Biochemist: A lone tyrosine is the only aromatic residue at this site on a DUF6906 domain-containing protein from Bacillus infantis.

The target sequence is MSEEKKKRNKSEFPRWIELTYYDEKTGGILKYTGSAGDPNALFNLFDRLNLRKADVVQIFSNEHLIGEEEKNKLFDWVDKKRREKAEQMKNGKSPSRKQKEALQQANLDPAKHLIVKNLTKELHVINIETQRVAVIPA

The starting antibody Fv is VH: EVQLVESGGGLVQPGGSLRLSCAASGFTFSSYRMHWVRQAPGKGLEWVGAIKPDDGTTNYADSVKGRFTISADTSKNTAYLQMNSLRAEDTAVYYCARQTKGGIARRFDYWGQGTLVTVSS VL: DIQMTQSPSSLSASVGDRVTITCRASQVIFKFLAWYQQKPGKAPKLLIYAADKLESGVPSRFSGSGSGTDFTLTISSLQPEDFATYYCQQAYSPLRTFGQGTKVEIK

A model of the two together, with the target as the first chain:
């Protein structure tokens, strides 16, 4: 149980990502290396680079070269997450007084966040300036 | 219809200055990188430089860096090549070209007809 | 600076011949290579992009191949209208460079 659980966590995440991609700002081909500890971190990595599938020359994940089919699935997932983020920005709610206190305790600015999920043990919040999602204790 | 029209070429003495224009029509000018390419008489193509009109980012060939400046006026859909401290080896036909969008598929899909610059005493 | 070396510098061929032009990059550029055709007194015309993609409206007798540093433009059956100078261009760097050109003369 313990060994298999550690092995599963290691095999899924963290992921070491190496990207060769076209950078629209510089007009050049750049290489980026970074890691992601979980799926939200993986999305934030891709979203921070603002990459479309058409801009990516090649991807390595944990030193494995990603084939075209896997690349398509990855960007379908990224595009889904982008649409969800856009909906959250549009439909997110201003925090209540209690939720502002929860944001402050998590060292987040209540004036810059919207509530996108209000669950029993956690809040899902989005930063209106960076559009990044975070999960904090309720 | 995409069109690029260069103008401003002519005869100029060494050490002089000249400004070329590339008037664009038929596409959203601000979103396409624009390039200057020159060709000396009887010689091959030589890339000169580029601009991204929406933020003004430029790149230059070493042969012209410090002497040439590329700019763009998005309200006029026009790119400019300001050439200073001109030399005889700058004598060429100067083309402007549009770079396509799509990073890995990028290419110069439209070119102007060119404008001749002659640097001679 | 990425140097692009074309060969040959010129060639003569007959209508119907298969013509091959090569281009070598001084560093790996993956498939970021374009081929242009230029006729006397005219602006260059794009033929091939991404090493092997045919631009819309270009005859299928033109083809490109290669990846990395070595690239080839092929004209499968030379036509009279193919008399021109051909240039490769690396599109890898924001600092573009062209090959020296290959002049194709029809016998």
């Amino acid at each position: 149980m313990s060994e298999e659980k550690k092995k599963r966590n290691k095999s899924e995440f963290p992921r070491w990502i190496e990207l060769t991609y076209y950078d629209e700002k510089t007009g050049g081909i750049l290489k980026y290396t970074g890691s992601a500890g979980d799926p939200n971190a993986l999305f934030n990595l891709f979203d921070r680079l603002n990459l479309r599938k058409a801009d990516v020359v090649q991807i390595f994940s944990n030193e494995h070269l990603i084939g075209e089919e896997e690349k398509n699935k990855l960007f379908d997932w990224v595009d889904k997450k982008r649409r969800e983020k856009a909906e959250q920005m549009k439909n997110g709610k201003s925090p209540s007084r209690k939720q502002k206190e929860a944001l402050q305790q998590a060292n987040l600015d209540p004036a810059k966040h919207l509530i996108v999920k209000n669950l029993t043990k956690e809040l899902h919040v989005i930063n209106i300036e960076t559009q990044r999602v975070a999960v904090i204790p309720a | 219809e995409v069109q690029l029209v260069e103008s401003g070429g002519g005869l100029v003495q060494p050490g002089g200055s000249l400004r070329l224009s590339c008037a664009a029509s038929g596409f959203t000018f601000s979103s396409y990188r624009m390039h200057w390419v020159r060709q000396a008489p009887g010689k091959g193509l030589e890339w000169v430089g580029a601009i991204k009109p929406d933020d003004g980012t430029t790149n230059y060939a070493d042969s012209v860096k410090g002497r040439f400046t590329i700019s763009a006026d998005t309200s006029k859909n026009t790119a400019y090549l300001q050439m200073n401290s001109l030399r005889a080896e700058d004598t060429a036909v100067y083309y402007c070209a549009r770079q396509t969008k799509g990073g890995i598929a990028r290419r110069f899909d439209y070119w102007g007809q060119g404008t001749l610059v002659t640097v001679s005493s | 600076d990425i140097q692009m070396t074309q060969s040959p510098s010129s060639l003569s061929a007959s209508v119907g011949d298969r013509v091959t032009i090569t281009c070598r990059a001084s560093q790996v550029i993956f498939k970021f290579l374009a081929w242009y055709q230029q006729k006397p007194g005219k602006a260059p015309k794009l033929l091939i992009y991404a090493a092997d993609k045919l631009e819309s409206g270009v005859p299928s007798r033109f083809s490109g191949s290669g990846s990395g540093t070595d690239f080839t433009l092929t004209i499968s059956s030379l036509q009279p209208e193919d008399f021109a100078t051909y240039y490769c261009q690396q599109a890898y760097s924001p600092l573009r460079t062209f090959g020296q050109g290959t002049k194709v003369e029809i016998k």

How do they meet?

Structural biologist: Numbering each chain sequentially, heavy-chain arginines meet that tyrosine, target Tyr22, while light-chain aromatics cover target Ile29 and Val57. All structures and changes in binding here are predictions, not measurements.

Biochemist: What comes of heavy-chain Thr57Asp with light-chain Tyr92Thr?

Structural biologist: The threonine grazes target Lys25, and the tyrosine rests on target Ile29. The variant scores below the parent sequence, our best design so far, and has no reliable pose. Losing the ring may matter, but neither substitution is isolated.

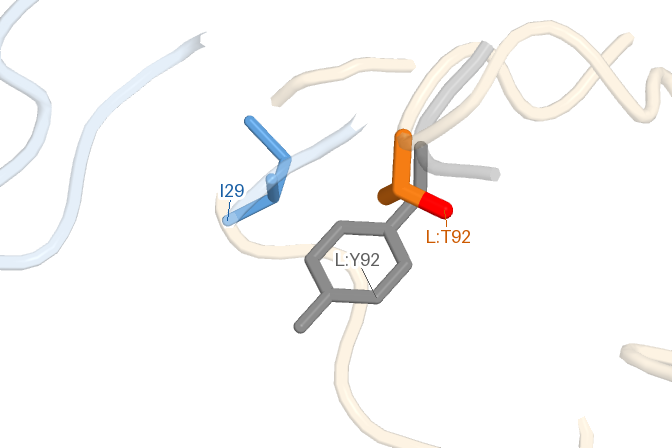
Light-chain Tyr92Thr beside target Ile29, with the old side chain gray, the new one orange and target residues blue. The close-ups each come from a single predicted structure, whose polar contacts are dashed; a bond that most other predictions lack is treated as absent in the text.

Biochemist: And heavy-chain Thr100Ser with light-chain Phe30Tyr?

Structural biologist: The threonine makes no lasting contact, while the phenylalanine lies against target Val57. The ranking hardly moves, so the parent sequence stays. Serine also makes no steady contact, and tyrosine only skims target Thr20.

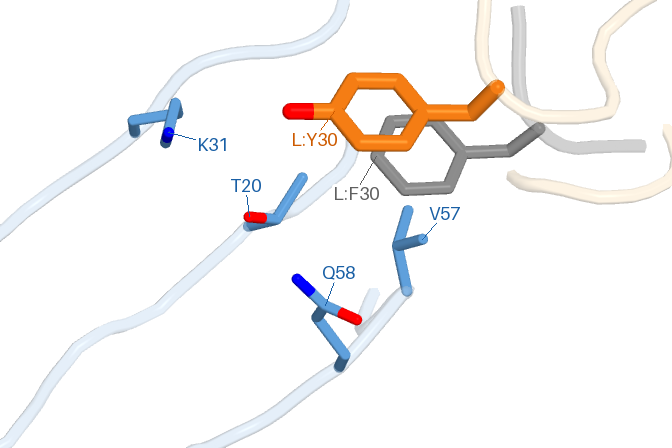
Light-chain Phe30Tyr with target Thr20, Lys31, Val57 and Gln58.

Biochemist: What about heavy-chain Arg33Thr and Ile104Glu?

Structural biologist: The arginine hydrogen-bonds to target Tyr22 and the backbone of Glu24 and Lys25, and forms a salt bridge with Glu24. The isoleucine brushes target Ala54 and Val57. This step is a predicted loss, with no dependable pose. Removing that polar network or putting charge near nonpolar residues could each contribute.

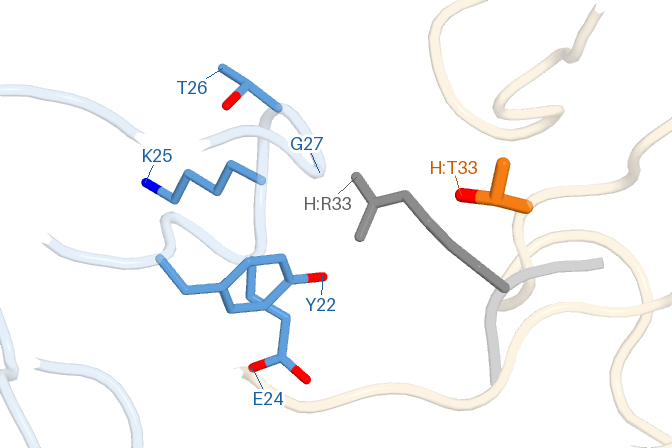
Heavy-chain Arg33Thr with target Tyr22, Glu24 and Lys25.

Biochemist: How does light-chain Phe32Arg fare?

Structural biologist: The phenylalanine covers target Ile29 and Val57. Arginine ranks worse, and the complex cannot be placed confidently. A charge probably suits this hydrophobic patch poorly.

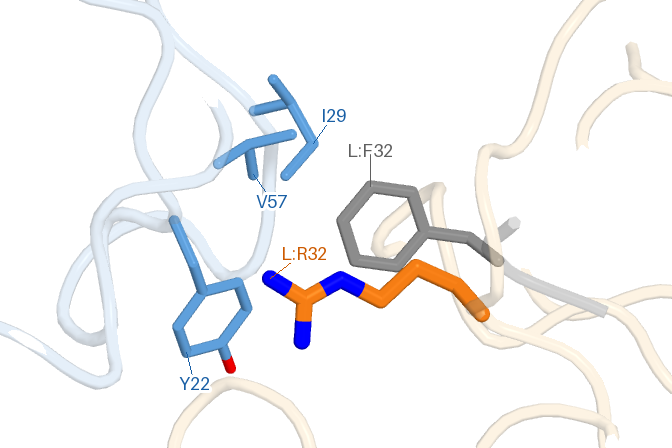
Light-chain Phe32Arg with target Tyr22, Ile29 and Val57.

Biochemist: And heavy-chain Arg33Ile with Asn59Lys?

Structural biologist: The arginine holds target Tyr22, Glu24 and Lys25, and the asparagine just reaches target Thr26. The pair scores below the parent sequence, leaving the pose uncertain. Isoleucine cannot replace arginine's hydrogen bonds, though lysine may share the blame.

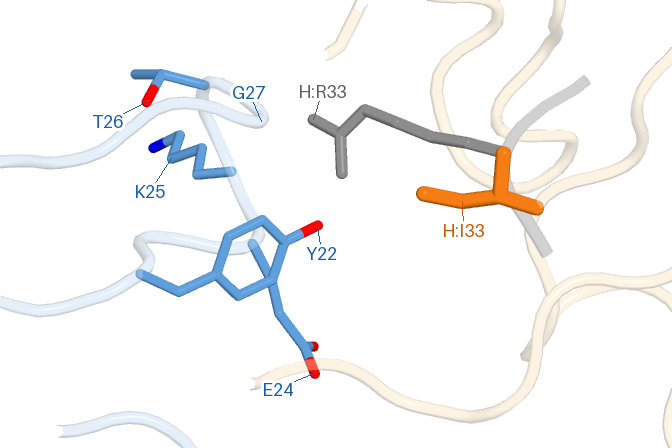
Heavy-chain Arg33Ile with target Tyr22, Glu24 and Lys25.

Biochemist: What about light-chain Phe32Leu?

Structural biologist: This replaces the ring over target Ile29 and Val57. It brings a large predicted gain and becomes the parent sequence. Leucine keeps the Ile29 contact, while heavy-chain Ile104 gains a backbone-to-backbone hydrogen bond with target Ala54 and packing against Asp55 and Val56. A compact hydrophobic residue may let the neighbouring loops settle better.

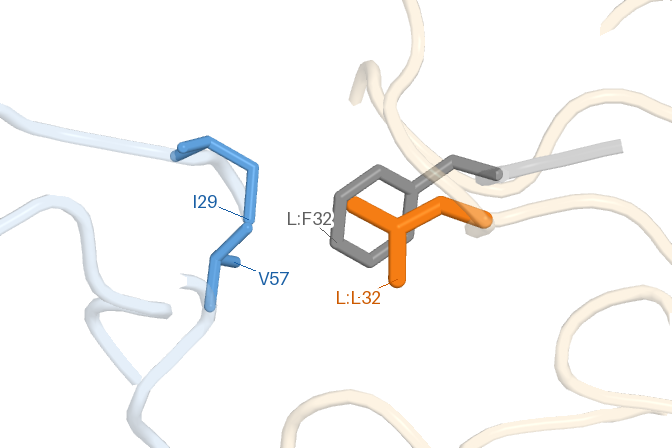
Light-chain Phe32Leu with target Ile29 and Val57.

Biochemist: And heavy-chain Gly103Trp with light-chain Tyr92Val?

Structural biologist: The glycine lightly contacts target Tyr22, Arg52, Ala54 and Asp55, and the tyrosine leans on target Ile29. This ranks far worse and yields no trustworthy pose. Tryptophan may not fit, and valine may cover Ile29 poorly.

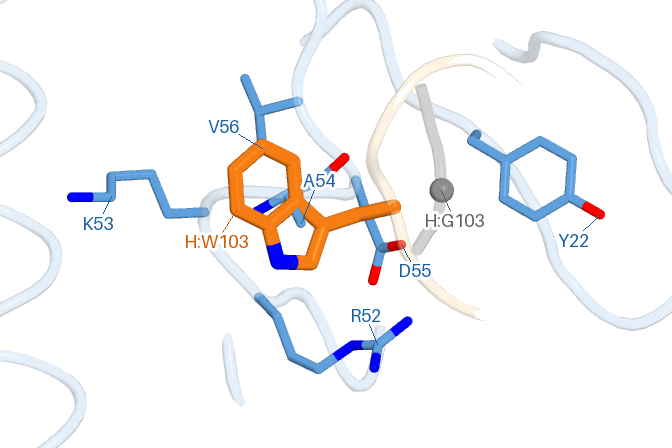
Heavy-chain Gly103Trp laid onto the earlier pose, with target Tyr22, Arg52, Ala54 and Asp55.

Biochemist: What comes of heavy-chain Gln99Glu with light-chain Phe30Tyr?

Structural biologist: The glutamine grazes target Tyr22, and the phenylalanine now sits against target Thr20 and Val57. The pair scores above the parent sequence, and both are kept. Glutamate hydrogen-bonds to target Tyr22, as does heavy-chain Arg106, and the new tyrosine also reaches target Gln58. Light-chain Pro94 gains target Thr26 and light-chain Arg96 bonds to the target's Gly27 backbone, though heavy-chain Ile104 loses target Val56. Glutamate accepting a bond from the Tyr22 hydroxyl is a plausible cause, but it is not isolated.

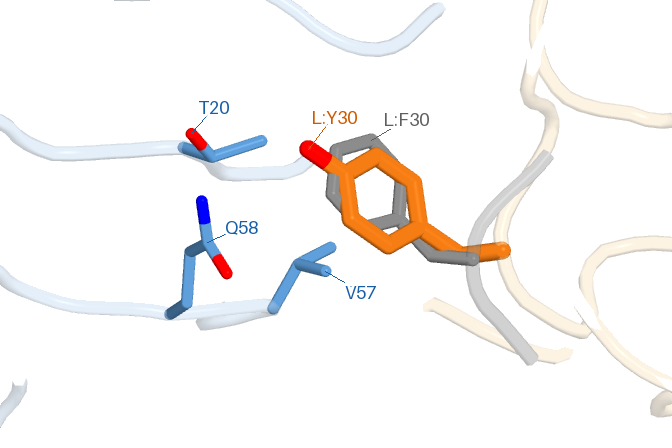
Light-chain Phe30Tyr with target Thr20, Val57 and Gln58.

Biochemist: How about heavy-chain Arg33Tyr and Arg106Tyr?

Structural biologist: The first arginine bonds to the backbone of target Glu24 and Lys25. The second lies against target Tyr22, bonds to it and pairs with Glu24. The predicted loss is large, with no reliable pose. Removing two positive charges near that glutamate is probably costly.

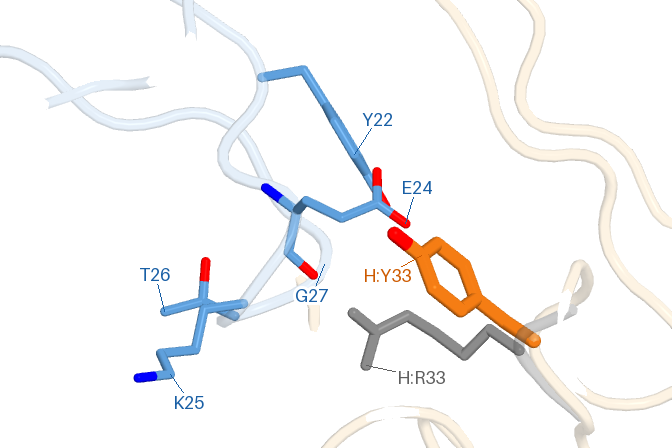
Heavy-chain Arg33Tyr laid onto the earlier pose, with target Tyr22, Glu24 and Lys25.

Biochemist: And heavy-chain Arg33Gln with light-chain Tyr92Pro?

Structural biologist: The arginine makes those same backbone bonds, and the tyrosine both covers target Ile29 and shares a backbone hydrogen bond with it. This step scores far below the parent sequence. Glutamine has no steady contact, and proline only skims target Gly27 to Ile29. Heavy-chain Lys52 and light-chain Pro94 lose packing too. Glutamine may be too short, and proline may disrupt the backbone pairing.

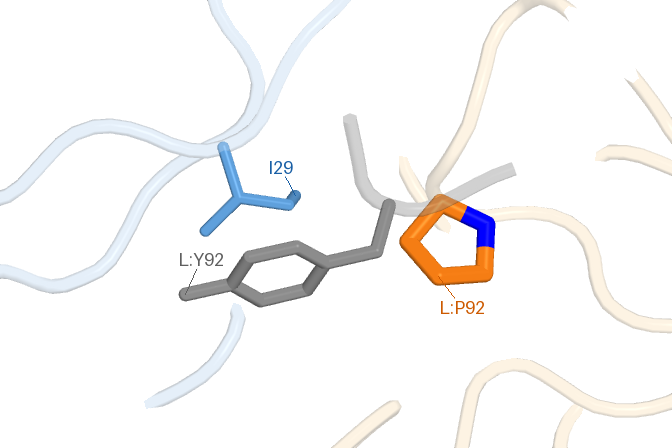
Light-chain Tyr92Pro with target Ile29.

Biochemist: What about light-chain Tyr30Phe and Arg96Lys?

Structural biologist: The tyrosine contacts target Thr20, Val57 and Gln58, and the arginine bonds to the target's Gly27 backbone. The result is roughly a tie, so neither is adopted. Both replacements preserve those contacts, suggesting the hydroxyl adds little.

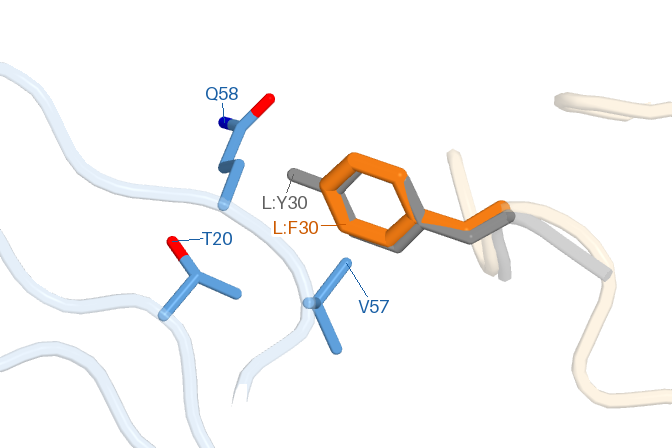
Light-chain Tyr30Phe with target Thr20, Val57 and Gln58.

Biochemist: And heavy-chain Asp55Thr with Gly103Ala?

Structural biologist: The binder's aspartate has no stable contact, while the glycine brushes target Tyr22, Ala54 and Asp55. The variant ranks far worse. Threonine stays unengaged, alanine grazes only target Ala54, and heavy-chain Lys52 gains a salt bridge to target Glu24. These contacts don't explain the loss; perhaps the loop needs glycine's backbone freedom.

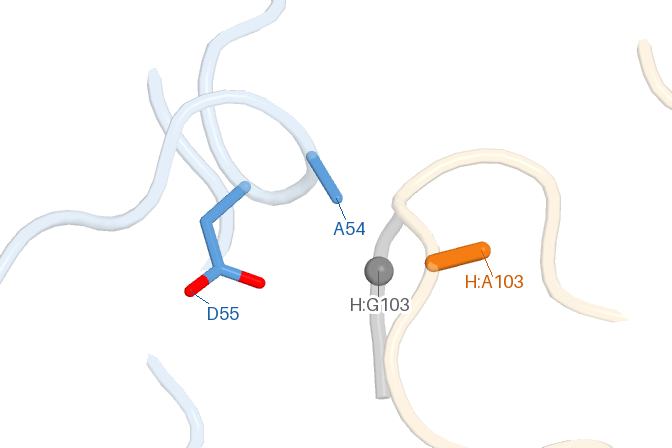
Heavy-chain Gly103Ala with target Ala54 and Asp55.

Biochemist: How does light-chain Leu32Trp fare?

Structural biologist: The leucine rests on target Ile29. Replacing it gives a large predicted loss. Tryptophan covers target Ile29 and Val57, and heavy-chain Ile104 gains target Ile29 and Val56, but light-chain Tyr30 loses target Thr20, Val57 and Gln58. The bulky ring seems to displace its neighbour.

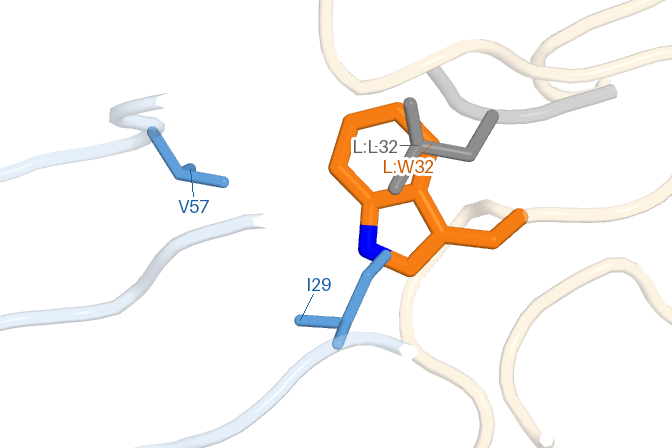
Light-chain Leu32Trp with target Ile29 and Val57.

Biochemist: What of heavy-chain Thr57Ile with light-chain Tyr92Asp?

Structural biologist: The threonine just reaches target Lys25, and the tyrosine holds target Ile29 through backbone and packing. The pair ranks worse, although both replacements keep those contacts. Light-chain Tyr30 trades target Gln58 for Lys31, light-chain Leu32 gains target Tyr22, and heavy-chain Ile104 loses target Asp55 and Val57. Charge beside Ile29 may shift the fit unfavorably.

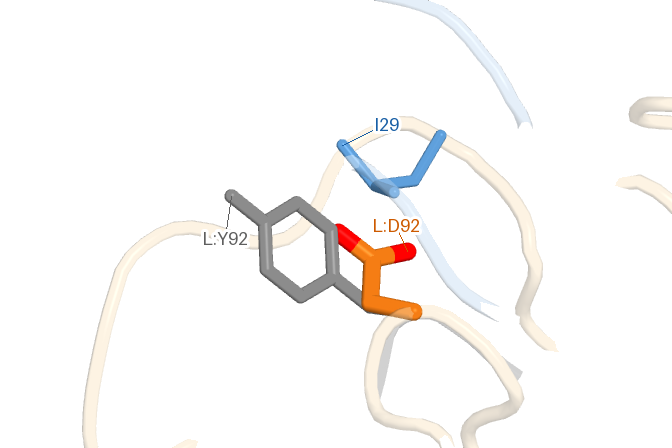
Light-chain Tyr92Asp with target Ile29.

Biochemist: And heavy-chain Gly103Glu with light-chain Leu32Phe?

Structural biologist: The glycine skims target Tyr22, Ala54 and Asp55, and the leucine meets target Ile29. This scores below the parent sequence. Glutamate finds no steady partner, phenylalanine adds target Val57, and light-chain Tyr30 loses target Gln58. Undoing the earlier leucine gain probably contributes, and losing glycine may too.

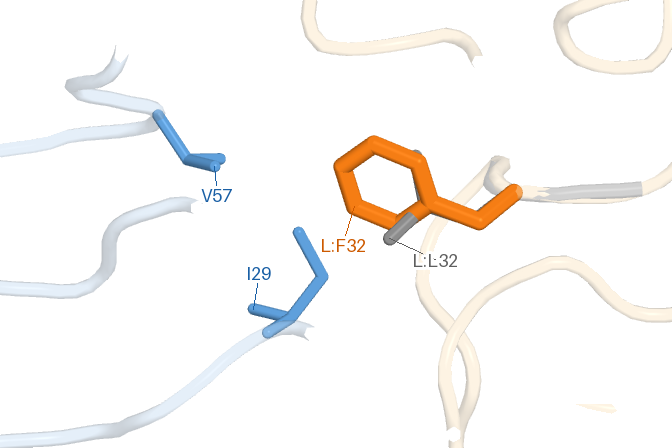
Light-chain Leu32Phe with target Ile29 and Val57, the old binder laid onto the new pose.

Biochemist: What about heavy-chain Thr100Ser with light-chain Ser93Gly?

Structural biologist: The threonine has no lasting contact, and the light-chain serine grazes target Gly27 and Gly28. This step ranks better, and both substitutions carry forward. The new serine stays unengaged, while glycine also brushes target Ile29. Heavy-chain Arg33 regains its bond to target Tyr22, and heavy-chain Ile104 regains target Val56. Heavy-chain Arg106 swaps its Tyr22 bond and Glu24 salt bridge for a bond to the target's Gly27 backbone, and light-chain Tyr30 loses target Gln58. The benefit looks indirect, perhaps through loop adjustment.

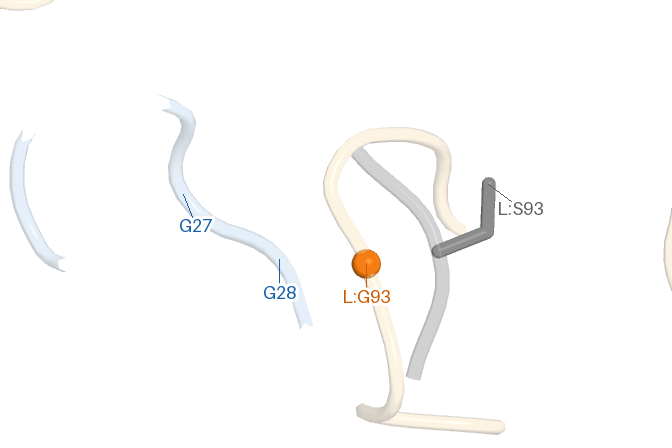
Light-chain Ser93Gly with target Gly27 and Gly28.

Biochemist: And heavy-chain Gly103Ala with light-chain Tyr30Phe?

Structural biologist: The glycine lightly contacts target Tyr22, Arg52, Ala54 and Asp55, and the tyrosine covers target Thr20 and Val57. The variant scores far below the parent sequence. Alanine presses against target Tyr22 and Asp55, and phenylalanine adds target Gln58. However, heavy-chain Arg33 loses its bonds to target Tyr22 and Lys25, and heavy-chain Ile104 its bond to target Ala54. Since phenylalanine seems tolerated in an earlier step, alanine is the likelier cause.

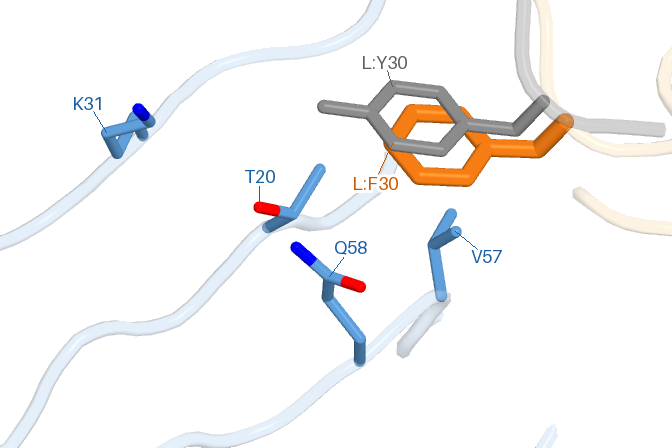
Light-chain Tyr30Phe with target Thr20, Lys31, Val57 and Gln58.

Biochemist: Which design ranks best overall?

Structural biologist: The one with heavy-chain Gln99Glu and Thr100Ser plus light-chain Phe30Tyr, Phe32Leu and Ser93Gly. It ranks far better than the start, with a confidently predicted interface.

Its sequence is VH: EVQLVESGGGLVQPGGSLRLSCAASGFTFSSYRMHWVRQAPGKGLEWVGAIKPDDGTTNYADSVKGRFTISADTSKNTAYLQMNSLRAEDTAVYYCARESKGGIARRFDYWGQGTLVTVSS VL: DIQMTQSPSSLSASVGDRVTITCRASQVIYKLLAWYQQKPGKAPKLLIYAADKLESGVPSRFSGSGSGTDFTLTISSLQPEDFATYYCQQAYGPLRTFGQGTKVEIK

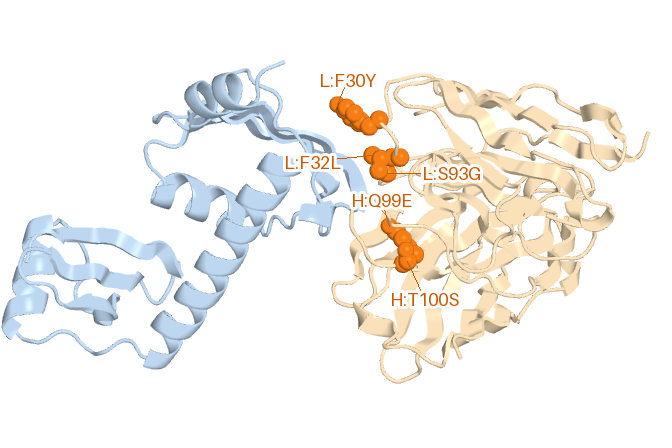
The whole final complex, with the target pale blue, the binder pale orange and side chains that differ from the start as orange spheres.

Biochemist: So what does this target want from a binder?

Structural biologist: Most clearly, the predictions favor compact, hydrophobic leucine at light-chain 32 against target Ile29. They also favor light-chain Tyr92 pairing with Ile29, and accept either phenylalanine or tyrosine at light-chain 30 over target Thr20 and Val57. Light-chain Pro94 rests on target Gly27.

On the heavy-chain side, they favor Arg33 and Arg106 around target Tyr22 and the backbone just beyond it, and Ile104 along target Ala54 to Val56, with glycine kept at heavy-chain 103. These preferences rest on paired substitutions, so they are less certain. The predictions disfavor removing those arginines, adding any tested side chain at heavy-chain 103, or putting aromatic bulk or arginine at light-chain 32.